The target was a putative ligase protein from an unclassified Mesorhizobium.

Target sequence, possibly one domain of the protein: MSGEPWYGIGRNGQAFFRWDLASHDPTDRLFFAILAEQMIVPILESRAVAWQRELGLGGKRIRPSHRHISLAMLGDHDGLPRLLVEDACYAGSLVRAQVFDVSFNRLSSFGGGALVLRASDGIPQFEAFWRAFTAALLDSPLKRAVPNSIEPHVTLLRDKARVSKVEERAVEPIGWTVREFVLIHSFLRQDRYQVIRRWQLSGQDDAHAVM

Starting nanobody, numbered sequentially rather than by antibody convention: QVQLQESGGGLVAAGGSLRLSCAASGNISSFRPMGWYRQAPGKERELVASIDVYGSTAYADSVKGRFTISRDNAKNTVYLAMASLKPEDTAVYYCAAGLYWYPFSTGRYESDYDYWGQGTQVTVSS

Backbone model:
Amino acid sequence: MSGEPWYGIGRNGQAFFRWDLASHDPTDRLFFAILAEQMIVPILESRAVAWQRELGLGGKRIRPSHRHISLAMLGDHDGLPRLLVEDACYAGSLVRAQVFDVSFNRLSSFGGGALVLRASDGIPQFEAFWRAFTAALLDSPLKRAVPNSIEPHVTLLRDKARVSKVEERAVEPIGWTVREFVLIHSFLRQDRYQVIRRWQLSGQDDAHAVM
Amino acid sequence: QVQLQESGGGLVAAGGSLRLSCAASGNISSFRPMGWYRQAPGKERELVASIDVYGSTAYADSVKGRFTISRDNAKNTVYLAMASLKPEDTAVYYCAAGLYWYPFSTGRYESDYDYWGQGTQVTVSS
């Protein structure tokens, strides 16, 4: 099963999903992400509203400012452990990567009832970032939070009853320049994000200026 | 070489209490999940309780509210406080420790553990 909720890998390569959570009623989620750029947020929402109406979907749209590309999930908790947040900030500080563009041109369905935007031919520059990101986590206490694989996507809404019937289709491309990644504390009962830490990516001029 | 040594088992009357301890050899602050499993005669080994390095816990439904897991990372030691014991709690109790933290398992799966103790018998008489 593919989809957004893939959170990690067990000893035997077993994928863990949101439904594998240990807590019965967690209040706090921690994860690394790339937030959608501010200028793109209203465009994504306008498209999500239109597609929800066209496709007859009754589910909940993701709050516009919460739309993101998920990178690594660090679990659901009853209060975030201080040491875990410290380890995550350390791991993020090891990432060295350049700014890059993302572009999404397919509307599709993923597991868990997610209607998503994805890229039909992958995003080569994201793959370079992903290698740098995963290398950093492998050098940290969080090395087993790295998923086996990733398909970059943006979730627009969830509708468990109807999204599985949505056939993938081409859409007018939408994307942005990724200049940072973030560590997010999600307050699950409040539907609210707090950015704990931001890390800026290097500009391409910075890479050439090393000489 | 890591060895896990359980202690604190024994015979106790129903309604009583016991405290299990498990010490790991060596000063290894890198243990991530630690936990207690049990195996009753004729049954498969099952999770009793687990705790990860960050303090997240999981309990079997049959022991929630009666058992408490805790750990002392400086001593590489995990504890299981057992109260309101029932004859159904009779089993060999095994300590387990793993090298890696897995965000969502919290030590619920045997595959999360790299080292296992020899076991200590807990017998609850009616």

All structures and binding effects described here were computed, not measured.

Round 1 made the replacements Y54P, S105T, R108Y and D114E in the nanobody, which were expected to reduce affinity sharply. In the parent, the best design so far, Y54 of CDR2 lay against target P81, L83, L84 and D87 and hydrogen-bonded to D87. Proline offers neither the aromatic surface nor the hydroxyl. That was a plausible cause, but the variant could not be placed reliably and had three other changes.

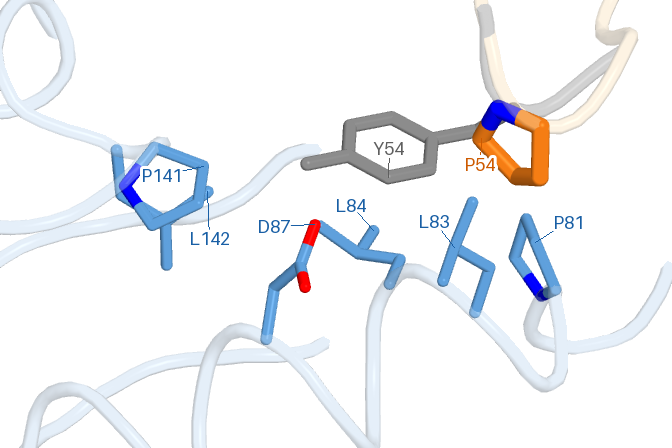
Y54P near target P81, L83, L84 and D87, with the old side chain gray, the new one orange and target residues blue. Each close-up shows one of several predicted models, with close polar atoms joined by dashes; the description keeps to bonds found in a majority of the models.

Round 2 combined R32K, P33I, Y102R and Y109D. A large drop in affinity was expected, and no dependable complex emerged. Of the four original residues, only Y102 in CDR3 made a substantial contact, resting against target R144. An arginine there could have set two positive charges side by side.

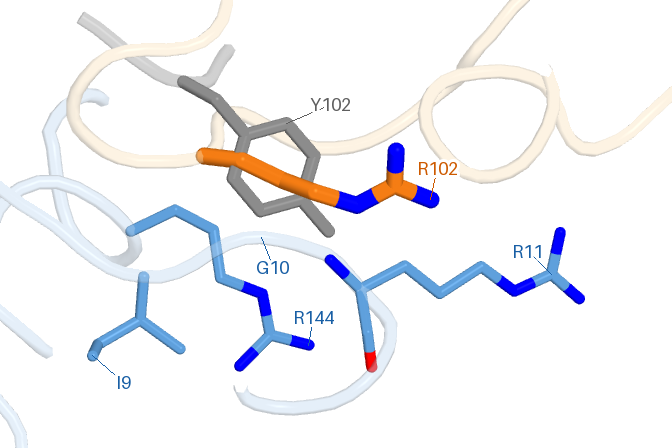
Y102R with target I9, G10, R11 and R144.

In round 3, R32M alone was expected to reduce affinity greatly. This CDR1 arginine only grazed target P141, yet its uncharged substitute left the binding mode uncertain. So light a contact did not explain the result.

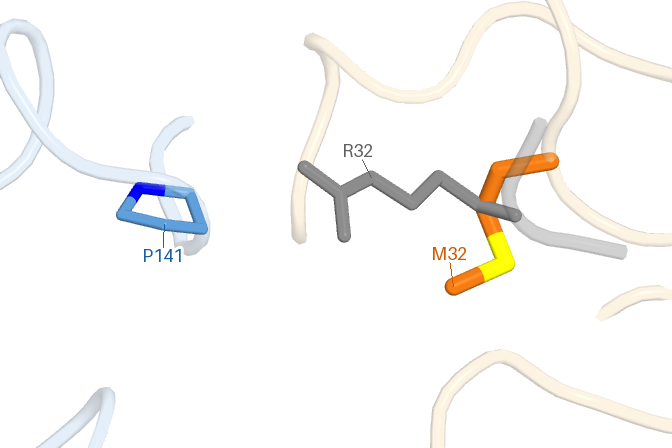
R32M beside target P141.

Round 4 brought R32Q, S56T, P103F and R108K, and expected affinity fell steeply. P103 in CDR3 had sat against target L74 and A145. Phenylalanine is much bulkier and lacks proline's backbone restraint, so it may have disturbed the loop, although no trustworthy complex was available to show this.

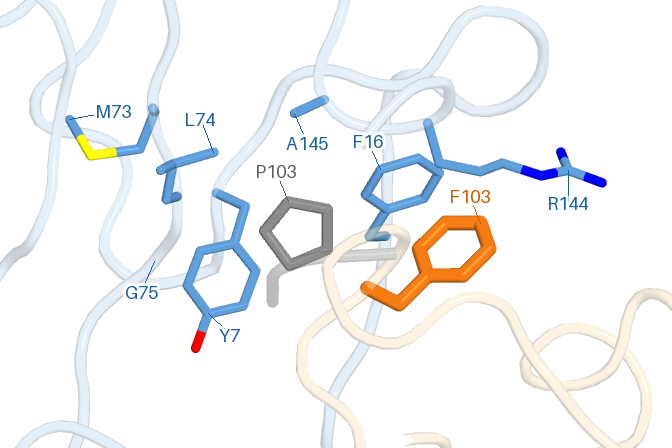
P103F among target M73, L74, G75 and A145.

Round 5 tested R32F by itself, which was expected to weaken binding severely. An aromatic ring can stack on a proline such as target P141, but this variant found no convincing position on the target. Again, the arginine's marginal contact offered little explanation.

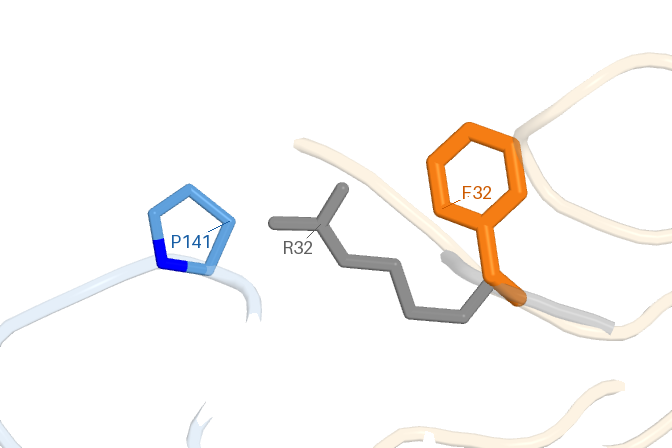
R32F beside target P141.

For round 6, the CDR3 pair R108K and Y113R was expected to reduce affinity by a wide margin. R108 had leaned on target A22, while Y113 had no stable contact. Lysine keeps the charge but loses arginine's flat guanidinium group. With the complex unresolved, neither replacement could be singled out.

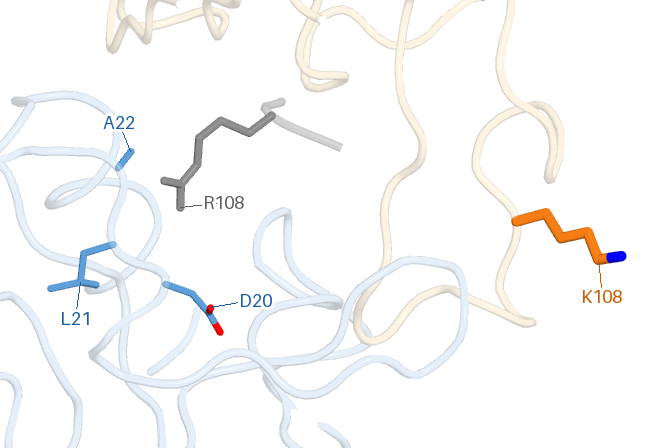
R108K near target D20, L21 and A22.

Round 7 introduced Y54T, F104Y, S105N and Y109F. The expected loss of affinity was large, with no reliable placement. Threonine retains a hydroxyl but is probably too short to span the patch that Y54 covered. F104 in CDR3 had contacted target Y7, L21, M73 and G75, a mostly nonpolar surface where an added hydroxyl might have lacked a partner.

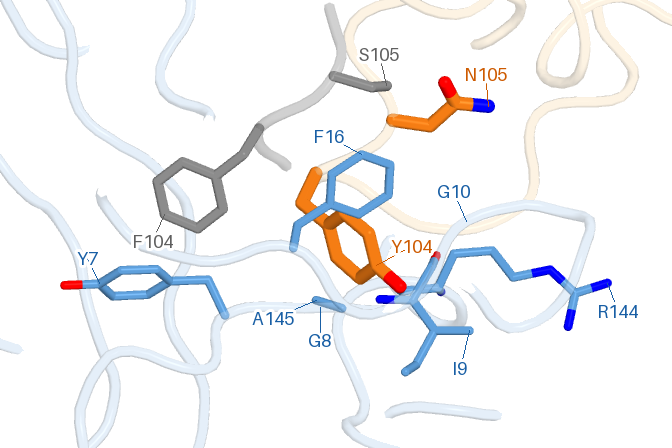
F104Y and S105N with target Y7, G8, I9 and F16.

In round 8, Y102N with D114E was expected to reduce affinity, though less drastically, and the binding mode was again uncertain. D114 had no consistent contact, whereas Y102 met target R144. An aromatic ring suits the flat face of arginine, and the small amide of asparagine may have been a poor substitute.

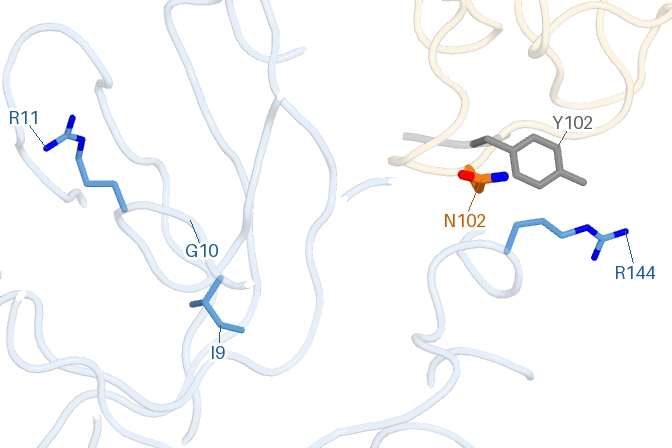
Y102N with target R11 and R144.

Round 9 paired P33I in CDR1 with T106S in CDR3. These were expected to enhance affinity, and the variant became the parent. Neither position held a steady target contact before or after, but binder F104 gained one with target G8. The benefit was presumably indirect, perhaps through loop shape, and could not be assigned to either replacement.

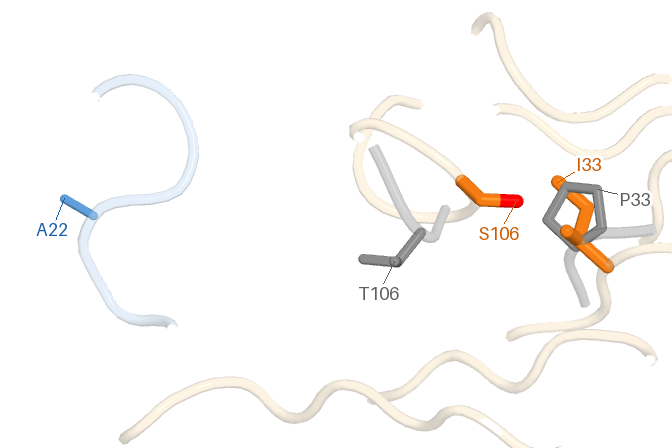
T106S and P33I, with target A22.

P103W and Y109N, in round 10, were expected to reduce affinity heavily and gave no credible complex. In this parent, P103 contacted target L74 and A145, and Y109 lay against target F16. Tryptophan may have crowded the proline's site, as phenylalanine may have earlier, while asparagine offered little nonpolar surface for F16.

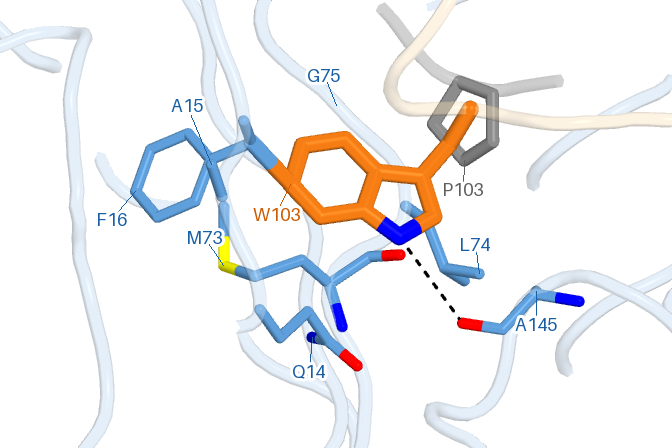
P103W among target F16, M73, L74 and A145.

Round 11 made the single replacement F104L, which was expected to enhance affinity and was carried forward. Leucine kept the contacts with target Y7 and M73 but gave up G8, L21 and G75. The nanobody shifted, and its R32 now pressed against target P141 and hydrogen-bonded to that residue's backbone. The gain may therefore have come from repositioning more than from leucine's own contacts.

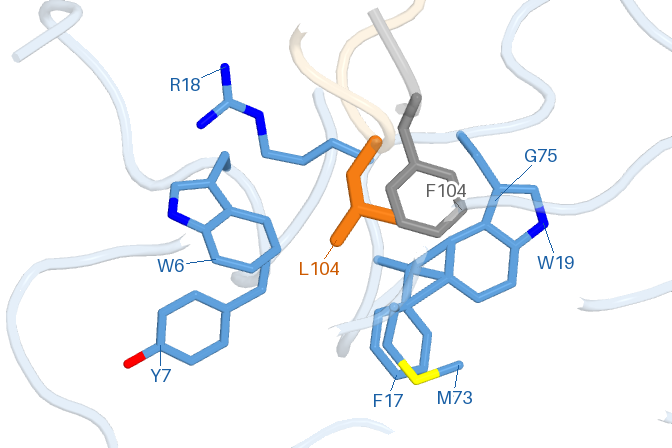
F104L with target Y7, M73 and G75.

Round 12 tried Y54E, L104I, S105Q and R108L. Affinity was expected to be much lower, and the nanobody could not be positioned with confidence. Glutamate at 54 would bring a negative charge toward target D87 and its neighboring leucines. Leucine at 108 could not reproduce the hydrogen bond that R108 now made to the backbone of target L21. Either change might have contributed.

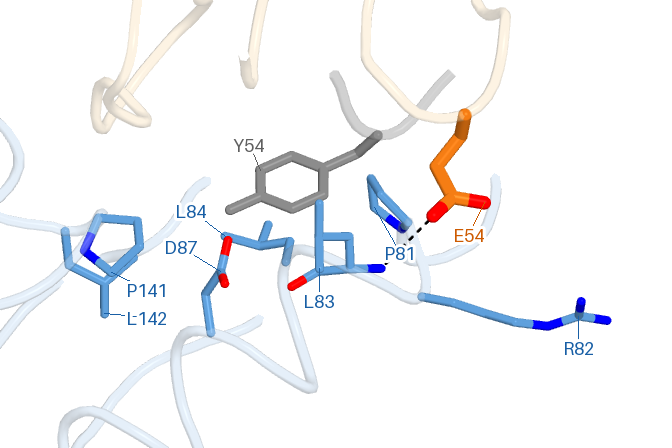
Y54E near target P81, L83, L84 and D87.

With R32Y, Y100K, L104F and Y109D, round 13 was expected to reduce affinity drastically, and the complex was poorly defined. The parent's R32 formed a salt bridge with target D87, which tyrosine could not keep. Y100 in CDR3 had rested against target K143 and R144, where lysine would probably be repelled. The effect of restoring F104 could not be separated out.

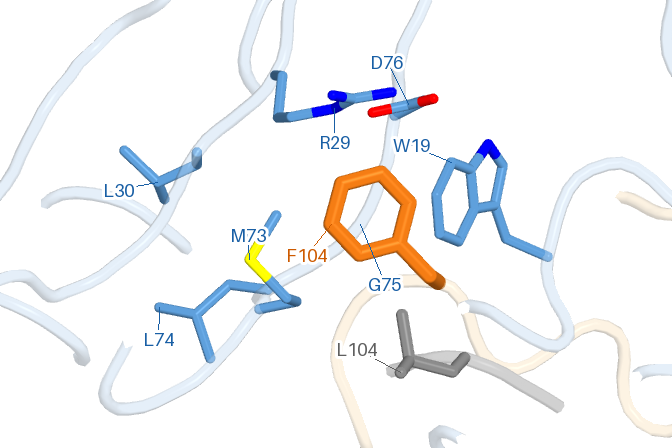
L104F with target W19, M73, G75 and D76.

Round 14 consisted of R32L, Y54F, S105F and S106G, for another large expected fall in affinity and an uncertain binding mode. Leucine could not form R32's salt bridge, and phenylalanine lacked the hydroxyl for Y54's hydrogen bond. Both links ran to target D87, so their joint removal may have mattered. The two serines had made little or no contact.

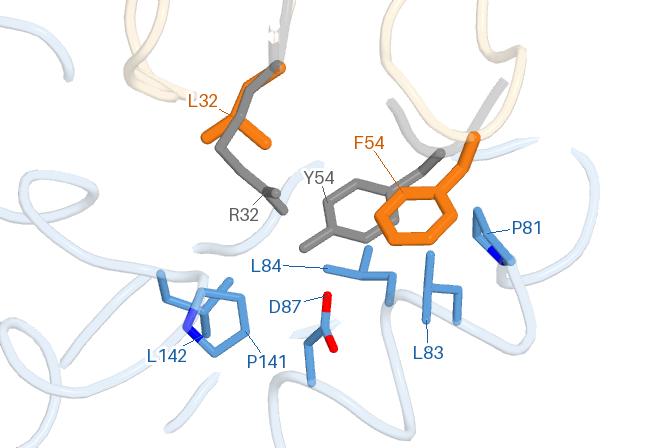
Y54F and R32L near target L84, D87 and P141.

Round 15 joined R32M, L104F, S105G and Y109V. The set was expected to enhance affinity and became the new parent. The nanobody shifted again, with M32 still touching target P141 but losing the arginine's polar bonds. F104 now lay against target R18, W19, M73, G75 and D76, and the backbones of F104 and G105 both hydrogen-bonded to R18. S105 had merely brushed target L21, so glycine's flexibility may have allowed this closer fit.

V109 reached target F16 and L21, where the parent's tyrosine had no steady contact. Binder Y54 also gained target L142, and binder Y102 gained target R144. No single replacement could take the credit, and R32M, unfavorable alone in round 3, evidently depended on its context.

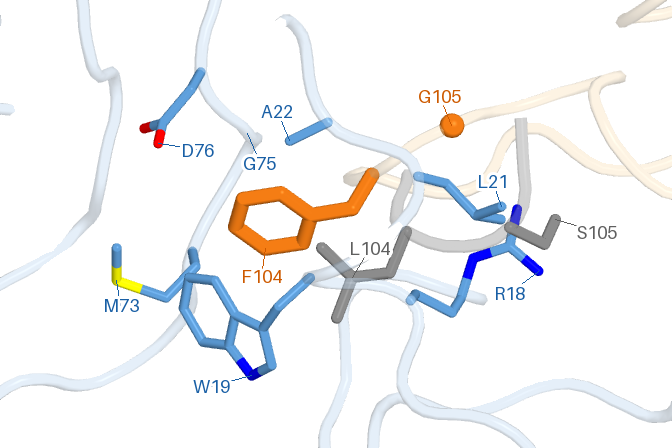
L104F and S105G with target R18, W19, M73 and G75.

In round 16, M32K and G105S were expected to reduce affinity. Lysine did not maintain methionine's contact with target P141. Serine lost the backbone hydrogen bond to target R18 and only skimmed target F16. The nanobody moved, and its Y54 parted from target L142. These losses suggested that M32, G105 or both supported the parent's arrangement.

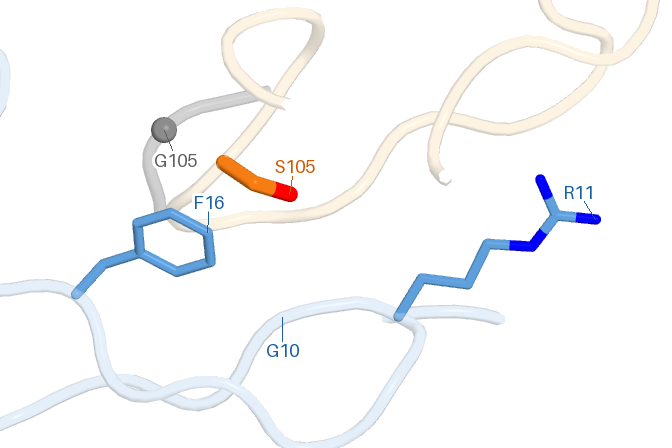
G105S near target G10, R11 and F16.

Round 17 tested Y54Q alone. It was expected to reduce affinity strongly and yielded no dependable complex. The tyrosine had covered target P81, L83, L84, D87 and L142 while hydrogen-bonding to D87. Glutamine can donate a hydrogen bond too, so the result suggested that the ring's shape and nonpolar surface mattered here.

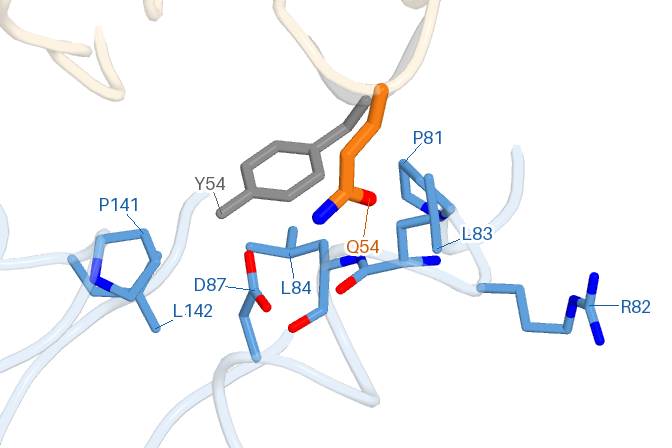
Y54Q near target P81, L83, L84, D87 and L142.

The best design was that of round 15, carrying R32M, P33I, S105G, T106S and Y109V relative to the start. It was expected to enhance affinity greatly over the starting nanobody, and its interface was modelled with confidence.

Final sequence: QVQLQESGGGLVAAGGSLRLSCAASGNISSFMIMGWYRQAPGKERELVASIDVYGSTAYADSVKGRFTISRDNAKNTVYLAMASLKPEDTAVYYCAAGLYWYPFGSGRVESDYDYWGQGTQVTVSS

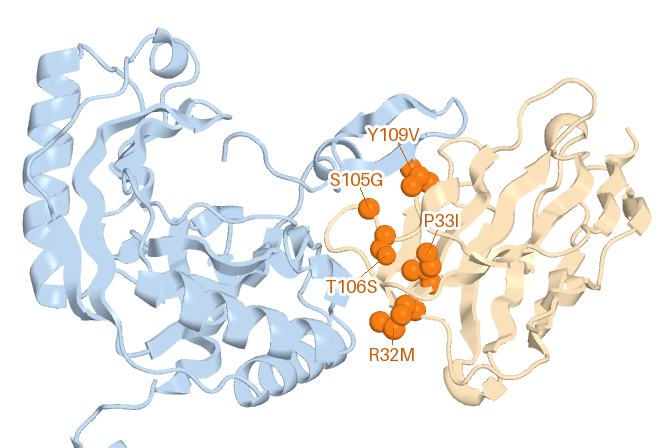
The final complex, with the target pale blue, the nanobody pale orange and side chains that differ from the start as orange spheres.

For this target, the predictions favored tyrosine at binder position 54, with its ring against the helix bearing target L83 and L84 and a hydrogen bond to D87. They also favored a largely aromatic CDR3. Binder Y100 and Y102 met the basic patch at target K143 and R144, and W101, which was never varied, covered target L74, L84 and L142. The compact P103 fitted against target W6, M73, L74 and A145.

Position 104 suited a hydrophobic residue: leucine in one arrangement, and phenylalanine followed by glycine in the best one, where both backbones bonded to target R18. In that setting, binder M32 touched target P141, R108 touched L21, and V109 met F16 and L21. Polar contacts completed the interface. Binder D112 formed a salt bridge with target R18, S111 bonded to the backbone of target I9, and framework E44 and R45 engaged target R11.

The predictions argued against replacing Y54, enlarging P103, putting positive charges at 100 or 102, and changing position 32 without regard to CDR3. Apart from the single replacements at 32 and 54, these cautions rested on combined changes and remained tentative.